# Substitutions in a minibinder against a MobA/VirD2-like nuclease domain

The target was a bacterial MobA/VirD2-like nuclease domain-containing protein.

Target sequence: MAYTKIHAITATVDKAVAYICNPDKTDESIYISSYACAPETAAIDFKYTLDHCRENSPNKAYHLIQAFAPGEVSFEEAHQIGKELADKVLEGKYSYVVTTHIDKGHVHNHIIFCAADNIERKR

Starting binder sequence: SEELMRYQLSVQVIMIKMAMLAGSGKELAKLRNKNGEPFTTPKEVFEAVKKFVKSQPPSKDSKKFLKEILEFLKKQGGNEEVLEIFKKNIAAMQ

Computed backbone of the complex, before any changes:
Amino acid sequence: MAYTKIHAITATVDKAVAYICNPDKTDESIYISSYACAPETAAIDFKYTLDHCRENSPNKAYHLIQAFAPGEVSFEEAHQIGKELADKVLEGKYSYVVTTHIDKGHVHNHIIFCAADNIERKR
Amino acid sequence: SEELMRYQLSVQVIMIKMAMLAGSGKELAKLRNKNGEPFTTPKEVFEAVKKFVKSQPPSKDSKKFLKEILEFLKKQGGNEEVLEIFKKNIAAMQ
Repeated sequence: MAYTKIHAITATVDKAVAYICNPDKTDESIYISSYACAPETAAIDFKYTLDHCRENSPNKAYHLIQAFAPGEVSFEEAHQIGKELADKVLEGKYSYVVTTHIDKGHVHNHIIFCAADNIERKR
Repeated sequence: SEELMRYQLSVQVIMIKMAMLAGSGKELAKLRNKNGEPFTTPKEVFEAVKKFVKSQPPSKDSKKFLKEILEFLKKQGGNEEVLEIFKKNIAAMQ
């Protein structure tokens, strides 16, 4: 059964996005997806939304990790599940990047999403 | 199966939204019954959510979030008596 973790990102959004998009941890670009941003410019896209946010908070983004047991899902299934999780949690209001990694037979999804929504510009 | 996977995904959505409501960002534990197994019924999920809500101070955003959880539990075939208790708890959080 999969489990999840979440933590706030307060300073280094560009480094966090670069880390989860590391080619050594993703099976080429087909296991990287985004919403309302591009993976290559996500930190800039998030900064724009945050700079226009009415609320002041140290949280710039959130990093969500979804881990699967060995053999629980295929790589492609895991990626679709990660996108579904993001869509259901964020309801189309927040920009995000989703990547799927495999490490020692364990499949993980990483989801980084903006702390402010795109529509109301609030946290 | 596909049905089990969709149920587990829905539980993860609830757990993540609860963590965001709490503002902690802490690692979420998997929802498990008293035997350490994944929940198999909406009633078990409701009891876990009820315990979580009781452990959190009231907040202005929690009422909206609890309504979303209530709608999820209704779609999963939740017991009407349990749902009414949940509705009363939401009203009391004004």

All structures and binding effects described here were predicted by computation, not measured.

## 1. Arg6His/Leu9Lys/Gly25Val

In the starting binder, the first reference, Arg6 formed a salt bridge with target Glu84, and Leu9 packed against target Glu84, Leu85 and Lys88. Gly25 grazed target Ile6 and His7. The variant was predicted to be very harmful and had no reliable docked structure. Lys9 may have placed a positive charge unfavorably near target Lys88, while histidine probably lacked the reach and charge of Arg6.

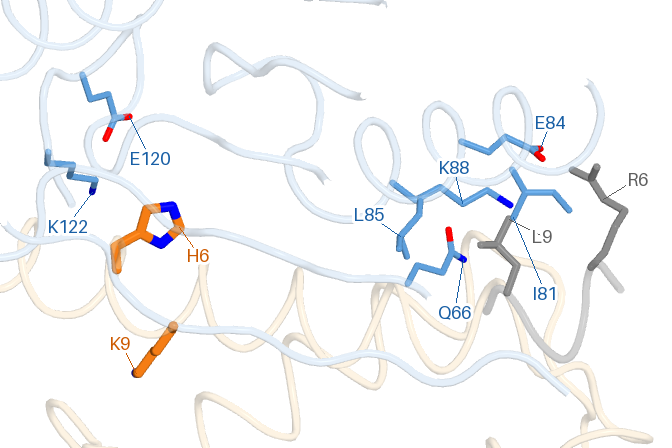
Leu9Lys and Arg6His on the reference pose near target Glu84, Leu85 and Lys88, with old side chains gray, new ones orange and target residues blue. Only one of the repeated predictions is pictured each time, with dashes for its possible hydrogen bonds; the text follows the consensus of the predictions, so the two can differ.

## 2. Pro38Leu/Ile85Ala

Binder Pro38 lay in a loop against target Met1, whereas Ile85, in helix 5, had no persistent target contact. Computed binding went up, and this variant became the reference. The binder shifted: Leu38 brushed target Thr4, and Leu28 gained packing against target Tyr62. Removing proline may have freed the loop, although Ala85 could also have altered how the binder's helices settled.

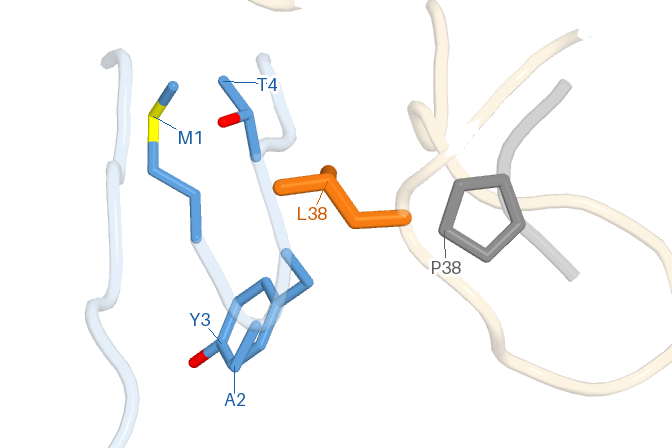
Pro38Leu beside target Met1, Tyr3 and Thr4, with the old binder superimposed on the new pose.

## 3. Arg6Tyr/Gln12Val/Leu31Ile

Binder Arg6 paired with target Glu84, and Gln12 hydrogen-bonded to target Thr4 and Gln66. Leu31 made no lasting contact. Together the substitutions were predicted to be severely harmful, leaving the binder's placement uncertain. Tyrosine cannot form a salt bridge and the valine side chain cannot hydrogen-bond, so helix 1 probably lost polar anchors.

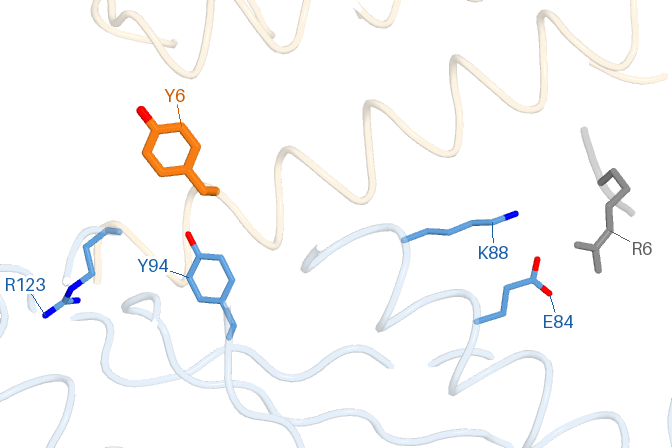
Arg6Tyr on the reference pose, near target Glu84 and Lys88.

## 4. Leu9Tyr/Lys17Thr/Glu27Gln/Leu31Pro

Binder Leu9 rested on target Glu84 and Leu85, while Lys17 lay against target Val89 and formed a salt bridge with Glu91. Glu27 skimmed target Ile6 and His7, and Leu31 had no regular partner. Computed binding fell sharply, and no dependable complex emerged. Tyrosine may have crowded the leucine site, and threonine could not preserve the ion pair.

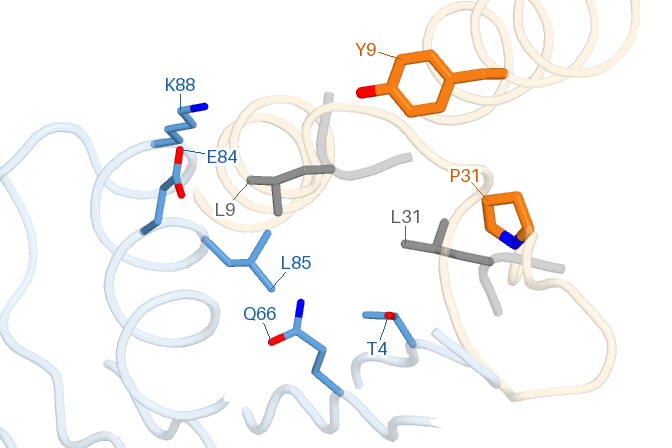
Leu9Tyr and Leu31Pro on the reference pose, with target Thr4, Glu84, Leu85 and Lys88.

## 5. Arg6His/Ile16Leu/Met20Leu/Lys30Ala

Binder Ile16 packed against target Leu64, Leu85 and Val89, and Met20 against target Leu90 and Phe113. Arg6 paired with target Glu84, while Lys30 had no settled contact. This combination was predicted to be harmful. Leu16 kept the isoleucine's partners and added target Ile6, but Leu20 exchanged target Leu90 for Tyr62, which binder Leu28 no longer packed against. His6 scarcely reached target Glu84. The added packing apparently did not offset the losses.

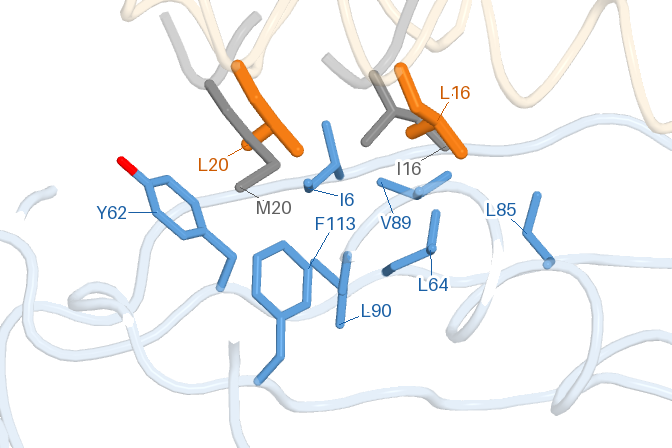
Ile16Leu and Met20Leu among target Ile6, Tyr62, Leu64, Leu85, Val89, Leu90 and Phe113.

## 6. Met5Trp/Lys17Asn/Ala19Tyr

In helix 1, Met5 touched target Ile81, Lys17 engaged target Val89 and Glu91, and Ala19 lacked a consistent contact. Computed binding went down steeply, with no trustworthy pose. Asparagine removed the charge facing target Glu91, and the new aromatic rings may have been too bulky for the helix to seat.

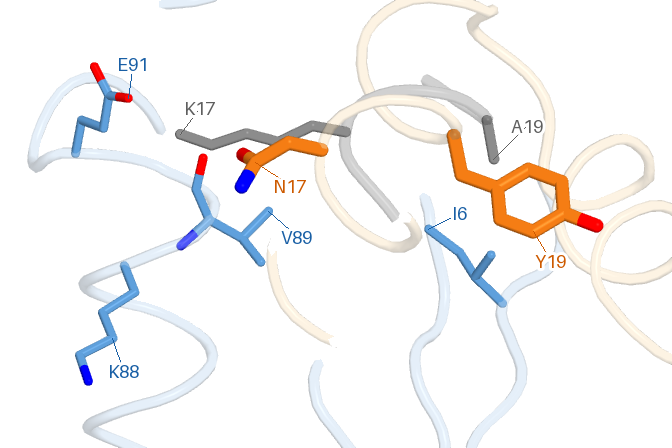
Lys17Asn and Ala19Tyr on the reference pose, near target Ile6, Val89 and Glu91.

## 7. Val13Tyr/Lys26Ile/Glu27Val/Ala29Trp

Binder Val13 packed against target Lys88 and Val89. In helix 2, Lys26 shared a backbone hydrogen bond with target Ala8, and Glu27 and Ala29 lightly touched target Ile6. The set was predicted to be harmful. The binder moved, with Val27 and Trp29 forming backbone hydrogen bonds to target Ile6 and Thr4, respectively, while Ile26 lost its bond. Tyr13 retained target Val89, but Arg6 and Leu9 left target Glu84. The larger ring may have displaced helix 1 from the target helix.

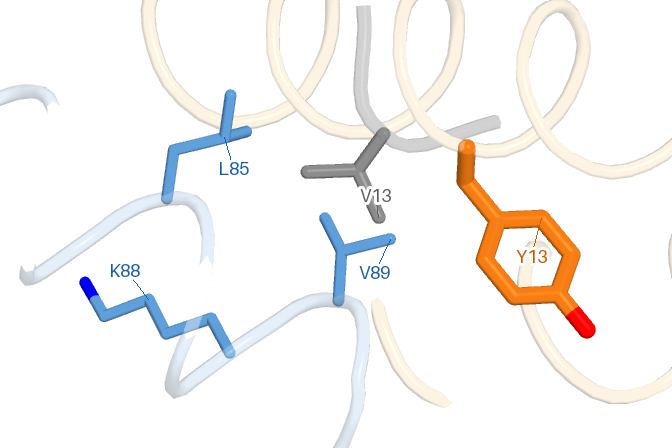
Val13Tyr beside target Leu85, Lys88 and Val89.

## 8. Ala29Leu/Lys30Ile/Arg32Met

Of these binder residues, Ala29 grazed target Ile6, and Lys30 and Arg32 had no stable contacts. Computed binding dropped markedly. Leu29 packed against target Tyr3, Ile30 and Met32 brushed target Thr4 and Met1, respectively, and Leu28 lost target Tyr62. These changes did not readily explain so large an effect, although removing surface charges may have disturbed this segment.

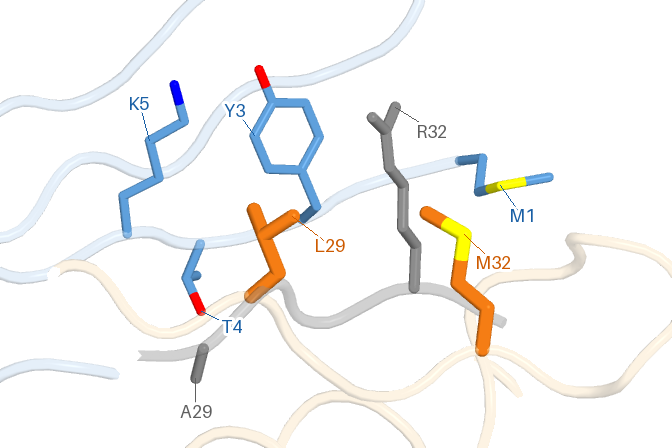
Ala29Leu and Arg32Met near target Met1, Tyr3 and Thr4, with the old binder superimposed on the new pose.

## 9. Met5Ile/Gln76Asn/Lys88Val

Binder Met5 packed against target Ile81, whereas binder Gln76 and Lys88 made no sustained contact. The substitutions were predicted to be helpful and were carried into the new reference. Ile5 only skimmed target Glu72, Val73 and Ile81, and Asn76 and Val88 had no steady partners. Elsewhere, Asn35 gained a backbone hydrogen bond to target Lys5 and Glu37 packed against target Tyr3, while the Arg6 salt bridge and Leu28 packing disappeared. The benefit was probably indirect, and that salt bridge appeared dispensable in this arrangement.

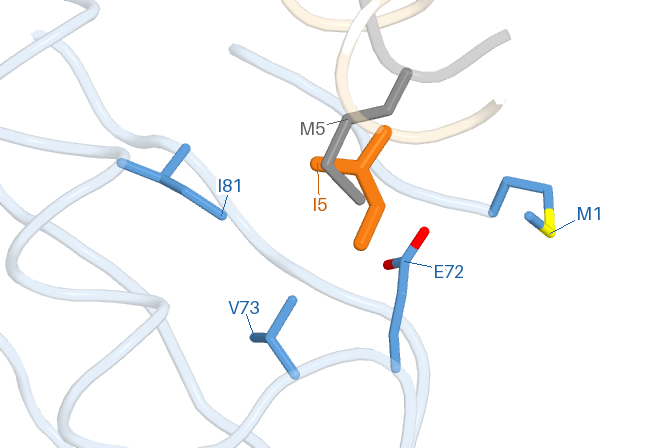
Met5Ile near target Glu72, Val73 and Ile81.

## 10. Gln8Leu/Leu9His/Arg32Ser

Binder Gln8 lay against target Met1, Leu9 against target Glu84 and Leu85, and Arg32 just reached target Ile6. Computed binding went down. Leu8 and His9 kept the earlier partners, and His9 added target Lys88, but Ser32 lost contact. Although Ala19 and Met20 gained contacts, Gln12 lost its hydrogen bond to target Gln66. That loss, or a polar ring against target Leu85, may have been responsible.

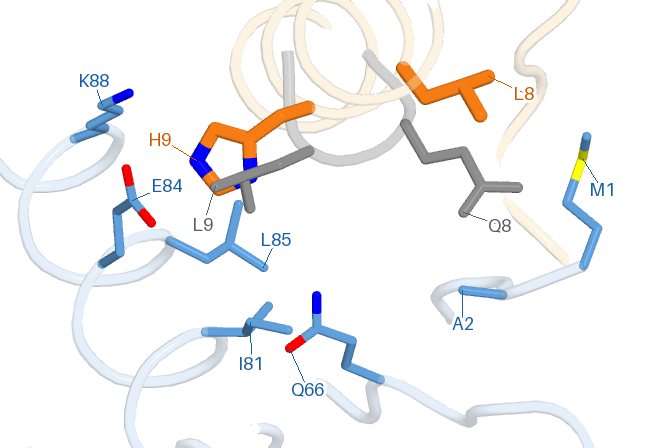
Leu9His and Gln8Leu with target Met1, Gln66, Glu84, Leu85 and Lys88.

## 11. Ile16Thr/Leu38Pro/Leu73Phe/Val82Ala

Binder Ile16 sat on target Leu64, Leu85 and Val89, and Leu38 now shared a backbone hydrogen bond with target Thr4. Leu73 and Val82 had no regular target partners. Computed binding rose, making this variant the reference. The binder repositioned, and the loop bearing Asn35, Glu37 and the restored Pro38 lost its contacts. Thr16 retained target Leu64 and Val89, while Ala19 gained target Ile6 and Met20 gained target Tyr94. The smaller, still branched threonine may have let helix 1 settle differently, but its contribution was not isolated.

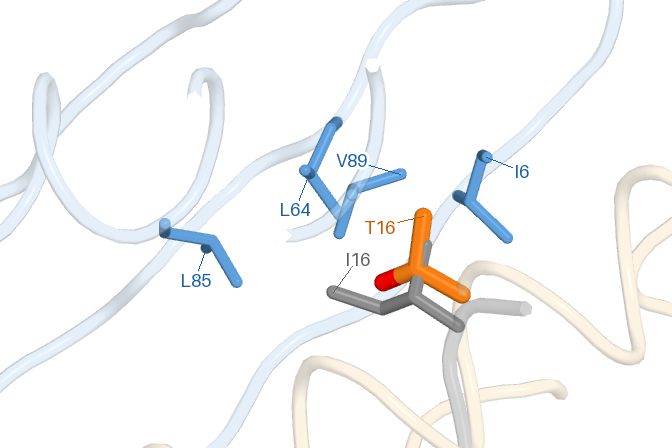
Ile16Thr among target Ile6, Leu64, Leu85 and Val89.

## 12. Asn76Met/Ala82Val

Neither binder Asn76, in helix 4, nor Ala82, in helix 5, contacted the target consistently. The pair was predicted to be helpful and was retained in the reference. Met76 and the restored Val82 also remained off the interface, so contacts did not explain the gain. Methionine favors helices more than asparagine does, and valine offers more nonpolar surface than alanine, so the binder's own fold may have benefited.

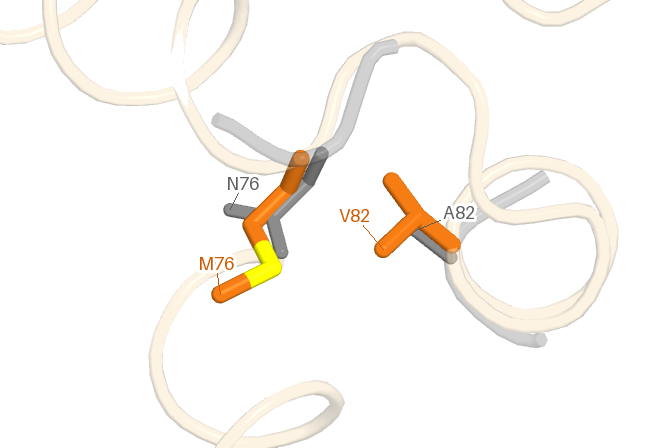
Asn76Met and Ala82Val, with no target residue close enough to be shown.

## 13. Arg6Lys/Pro58Ser/Phe65Val/Asn89His

Binder Arg6 was again paired with target Glu84. Asn89 now packed against target Tyr3 and hydrogen-bonded to target Thr4, including its backbone, while Pro58 and Phe65 lay off the interface. Computed binding declined greatly. Neither Lys6 nor His89 held a target contact, and the binder's Thr16, Lys64 and Val88 lost interactions too. Keeping the charge at position 6 was insufficient here, histidine probably could not reproduce the amide's bonding geometry, and Val65 may have loosened the fold.

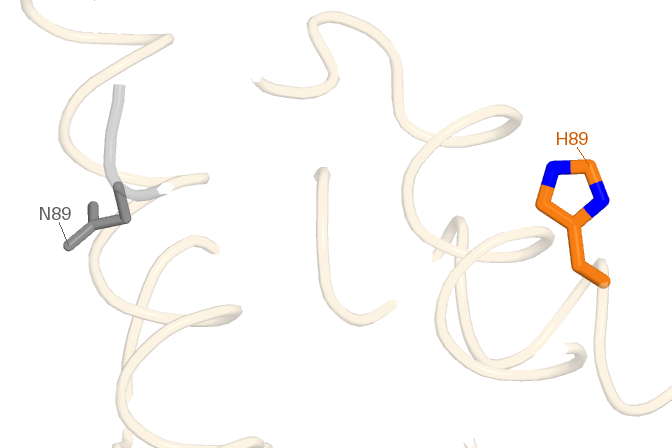
Asn89His, with the old binder superimposed on the new pose and no target residue near enough to be drawn.

## 14. Gly23Ala/Asn89Tyr

Binder Gly23, in the loop after helix 1, made a backbone hydrogen bond to target Asn59, and Asn89 engaged target Tyr3 and Thr4. The pair was predicted to be strongly harmful, and the binding mode became uncertain. Alanine may have strained a turn accessible to glycine, while tyrosine was probably too large to replace the asparagine.

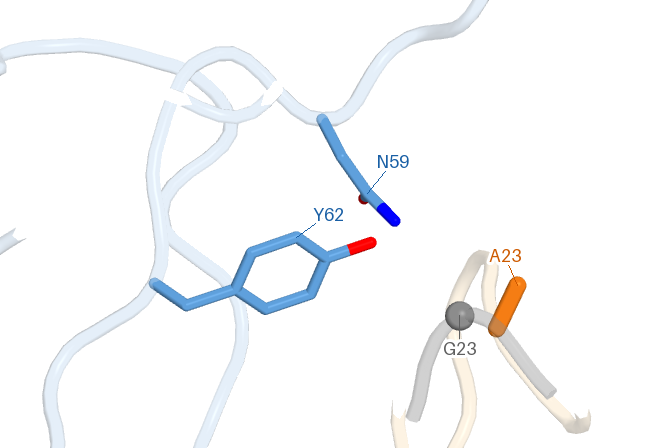
Gly23Ala near target Asn59 and Tyr62.

## 15. Ile5Met/Thr16Gly/Ala19Glu/Lys64Met

Binder Ile5 brushed target Glu72, Val73 and Ile81, Thr16 packed against target Leu64 and Val89, and Ala19 touched target Ile6. Lys64 formed a salt bridge with target Glu91. Computed binding went far down. Met5 packed against target Val73 and Ile81, but Gly16 hardly reached target Val89, Met64 lost the salt bridge, and Glu19 set a charge against target Ile6. Gly23, Val88 and Met93 also lost contacts. Glycine probably left a cavity and weakened the helix.

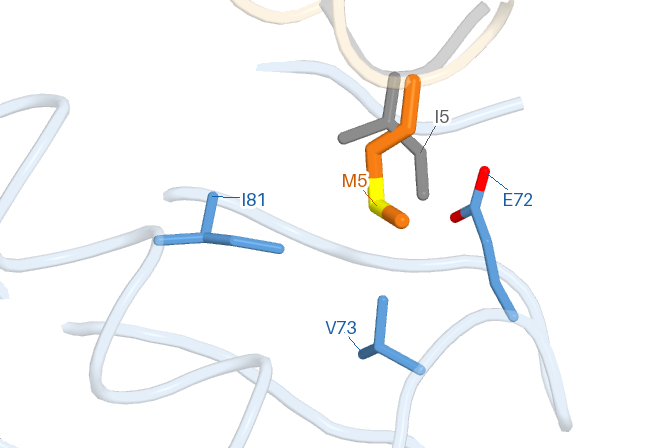
Ile5Met beside target Glu72, Val73 and Ile81.

## 16. Thr16Tyr/Met20Trp/Lys64Asn

Binder Thr16 rested on target Leu64 and Val89, Met20 on target Leu90, Tyr94 and Phe113, and Lys64 paired with target Glu91. These substitutions were predicted to be very harmful. Tyr16 added target Ile6 and a hydrogen bond to target Thr4, but Trp20 traded target Phe113 for Val89, and Asn64 lost contact. Lys17 and Ala19 also lost packing. The large rings may have propped helix 1 away from its best fit.

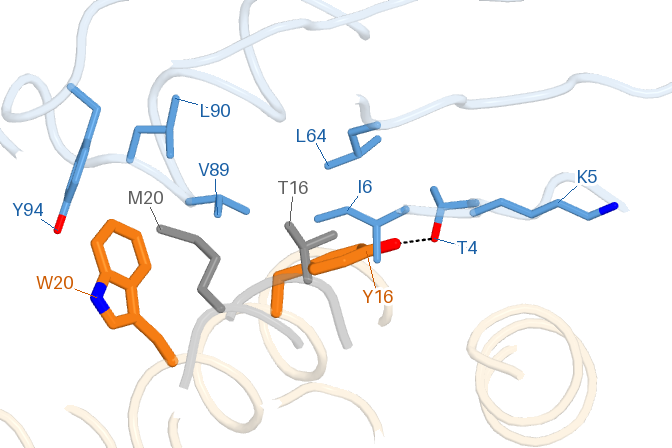
Thr16Tyr and Met20Trp among target Thr4, Ile6, Leu64, Val89, Leu90 and Tyr94.

## 17. Gln8Tyr/Gln12Asp/Lys17Glu

Binder Gln8 skimmed target Met1, Ala2 and Glu72, Gln12 hydrogen-bonded to target Gln66, and Lys17 paired with target Glu91. Computed binding plunged, and the binder could not be placed reliably. Glu17 would be expected to repel target Glu91, and Asp12 may have been too short to reach target Gln66.

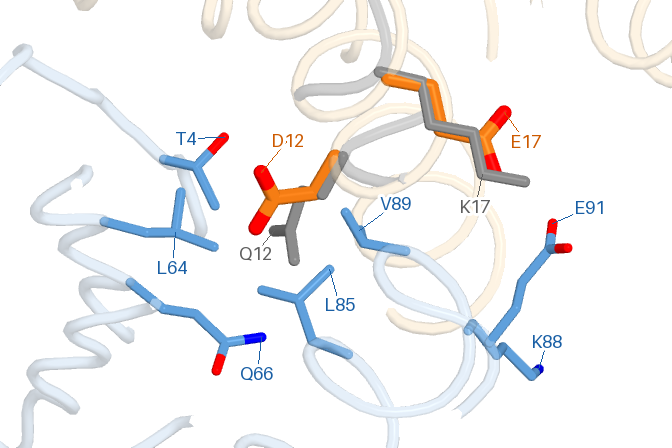
Gln12Asp and Lys17Glu on the reference pose, near target Thr4, Gln66, Val89 and Glu91.

## 18. Ala19Met/Met20Gln/Val88Trp

Binder Ala19 touched target Ile6, Met20 lay against target Leu90, Tyr94 and Phe113, and Val88 packed against target Tyr3. The variant was predicted to be highly harmful. Met19 extended to target His7 and Tyr62, but Gln20 kept only target Phe113, and Trp88 lay against target Met1 in place of Tyr3. The Arg6 salt bridge and the contact of Met93 with target Lys5 were lost. A polar amide probably suited the hydrophobic patch poorly, and tryptophan may have displaced helix 5.

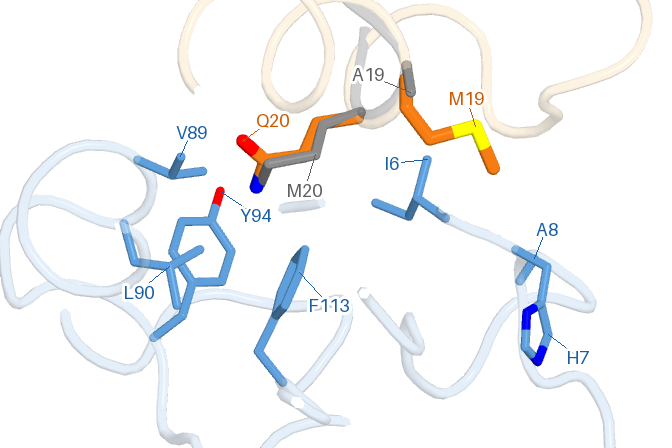
Met20Gln and Ala19Met among target Ile6, His7, Leu90, Tyr94 and Phe113.

## The resulting design

Variant 12 was the best overall, with a confidently modelled interface and computed binding far above that of the starting binder. Its net substitutions were Met5Ile/Ile16Thr/Leu73Phe/Gln76Met/Ile85Ala/Lys88Val.

Final binder sequence: SEELIRYQLSVQVIMTKMAMLAGSGKELAKLRNKNGEPFTTPKEVFEAVKKFVKSQPPSKDSKKFLKEILEFFKKMGGNEEVLEAFKVNIAAMQ

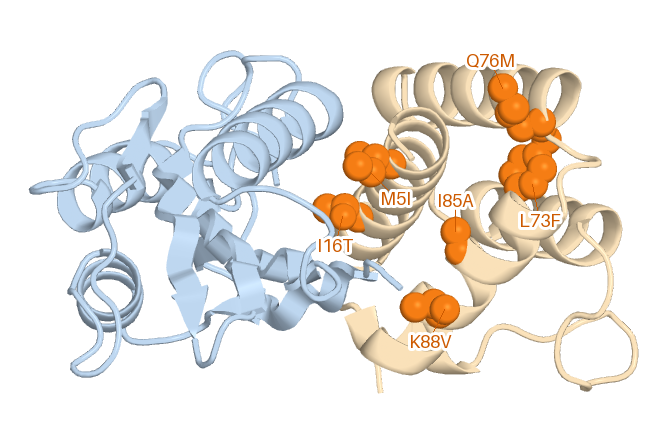
The whole final complex, with the target pale blue, the binder pale orange and side chains that differ from the start as orange spheres.

## What the predictions favored for this target

The predictions favored a helix with modestly sized, mostly nonpolar side chains on the target's hydrophobic surface. Binder Leu9 covered target Leu85, Val13 and Thr16 met target Val89, Thr16 also reached target Leu64, and a small Ala19 faced target Ile6. A flexible Met20 suited target Leu90, Tyr94 and Phe113.

Polar contacts bordered this surface. The favored binder residues were arginine at 6 for target Glu84, glutamine at 12 for target Gln66, lysines at 17 and 64 for target Glu91, aspartate at 61 for target Lys93, and glycine at 23 for a backbone bond to target Asn59. Helix 5 held the target's N-terminal strand, with Val88 and Ala92 on target Tyr3, Asn89 bonded to target Thr4, and Met93 on target Lys5 and Ile6.

Because every variant combined substitutions, these preferences remained inferences, and Asp61, Ala92 and Met93 were never varied. The predictions argued against large aromatic rings along helix 1 or at binder positions 88 and 89, glycine at 16, polar replacements for Leu9 or Met20, and removing or reversing the positive charges facing target Glu91. They also favored attention to the binder's own fold, since computed binding improved with substitutions that made no steady contact with the target.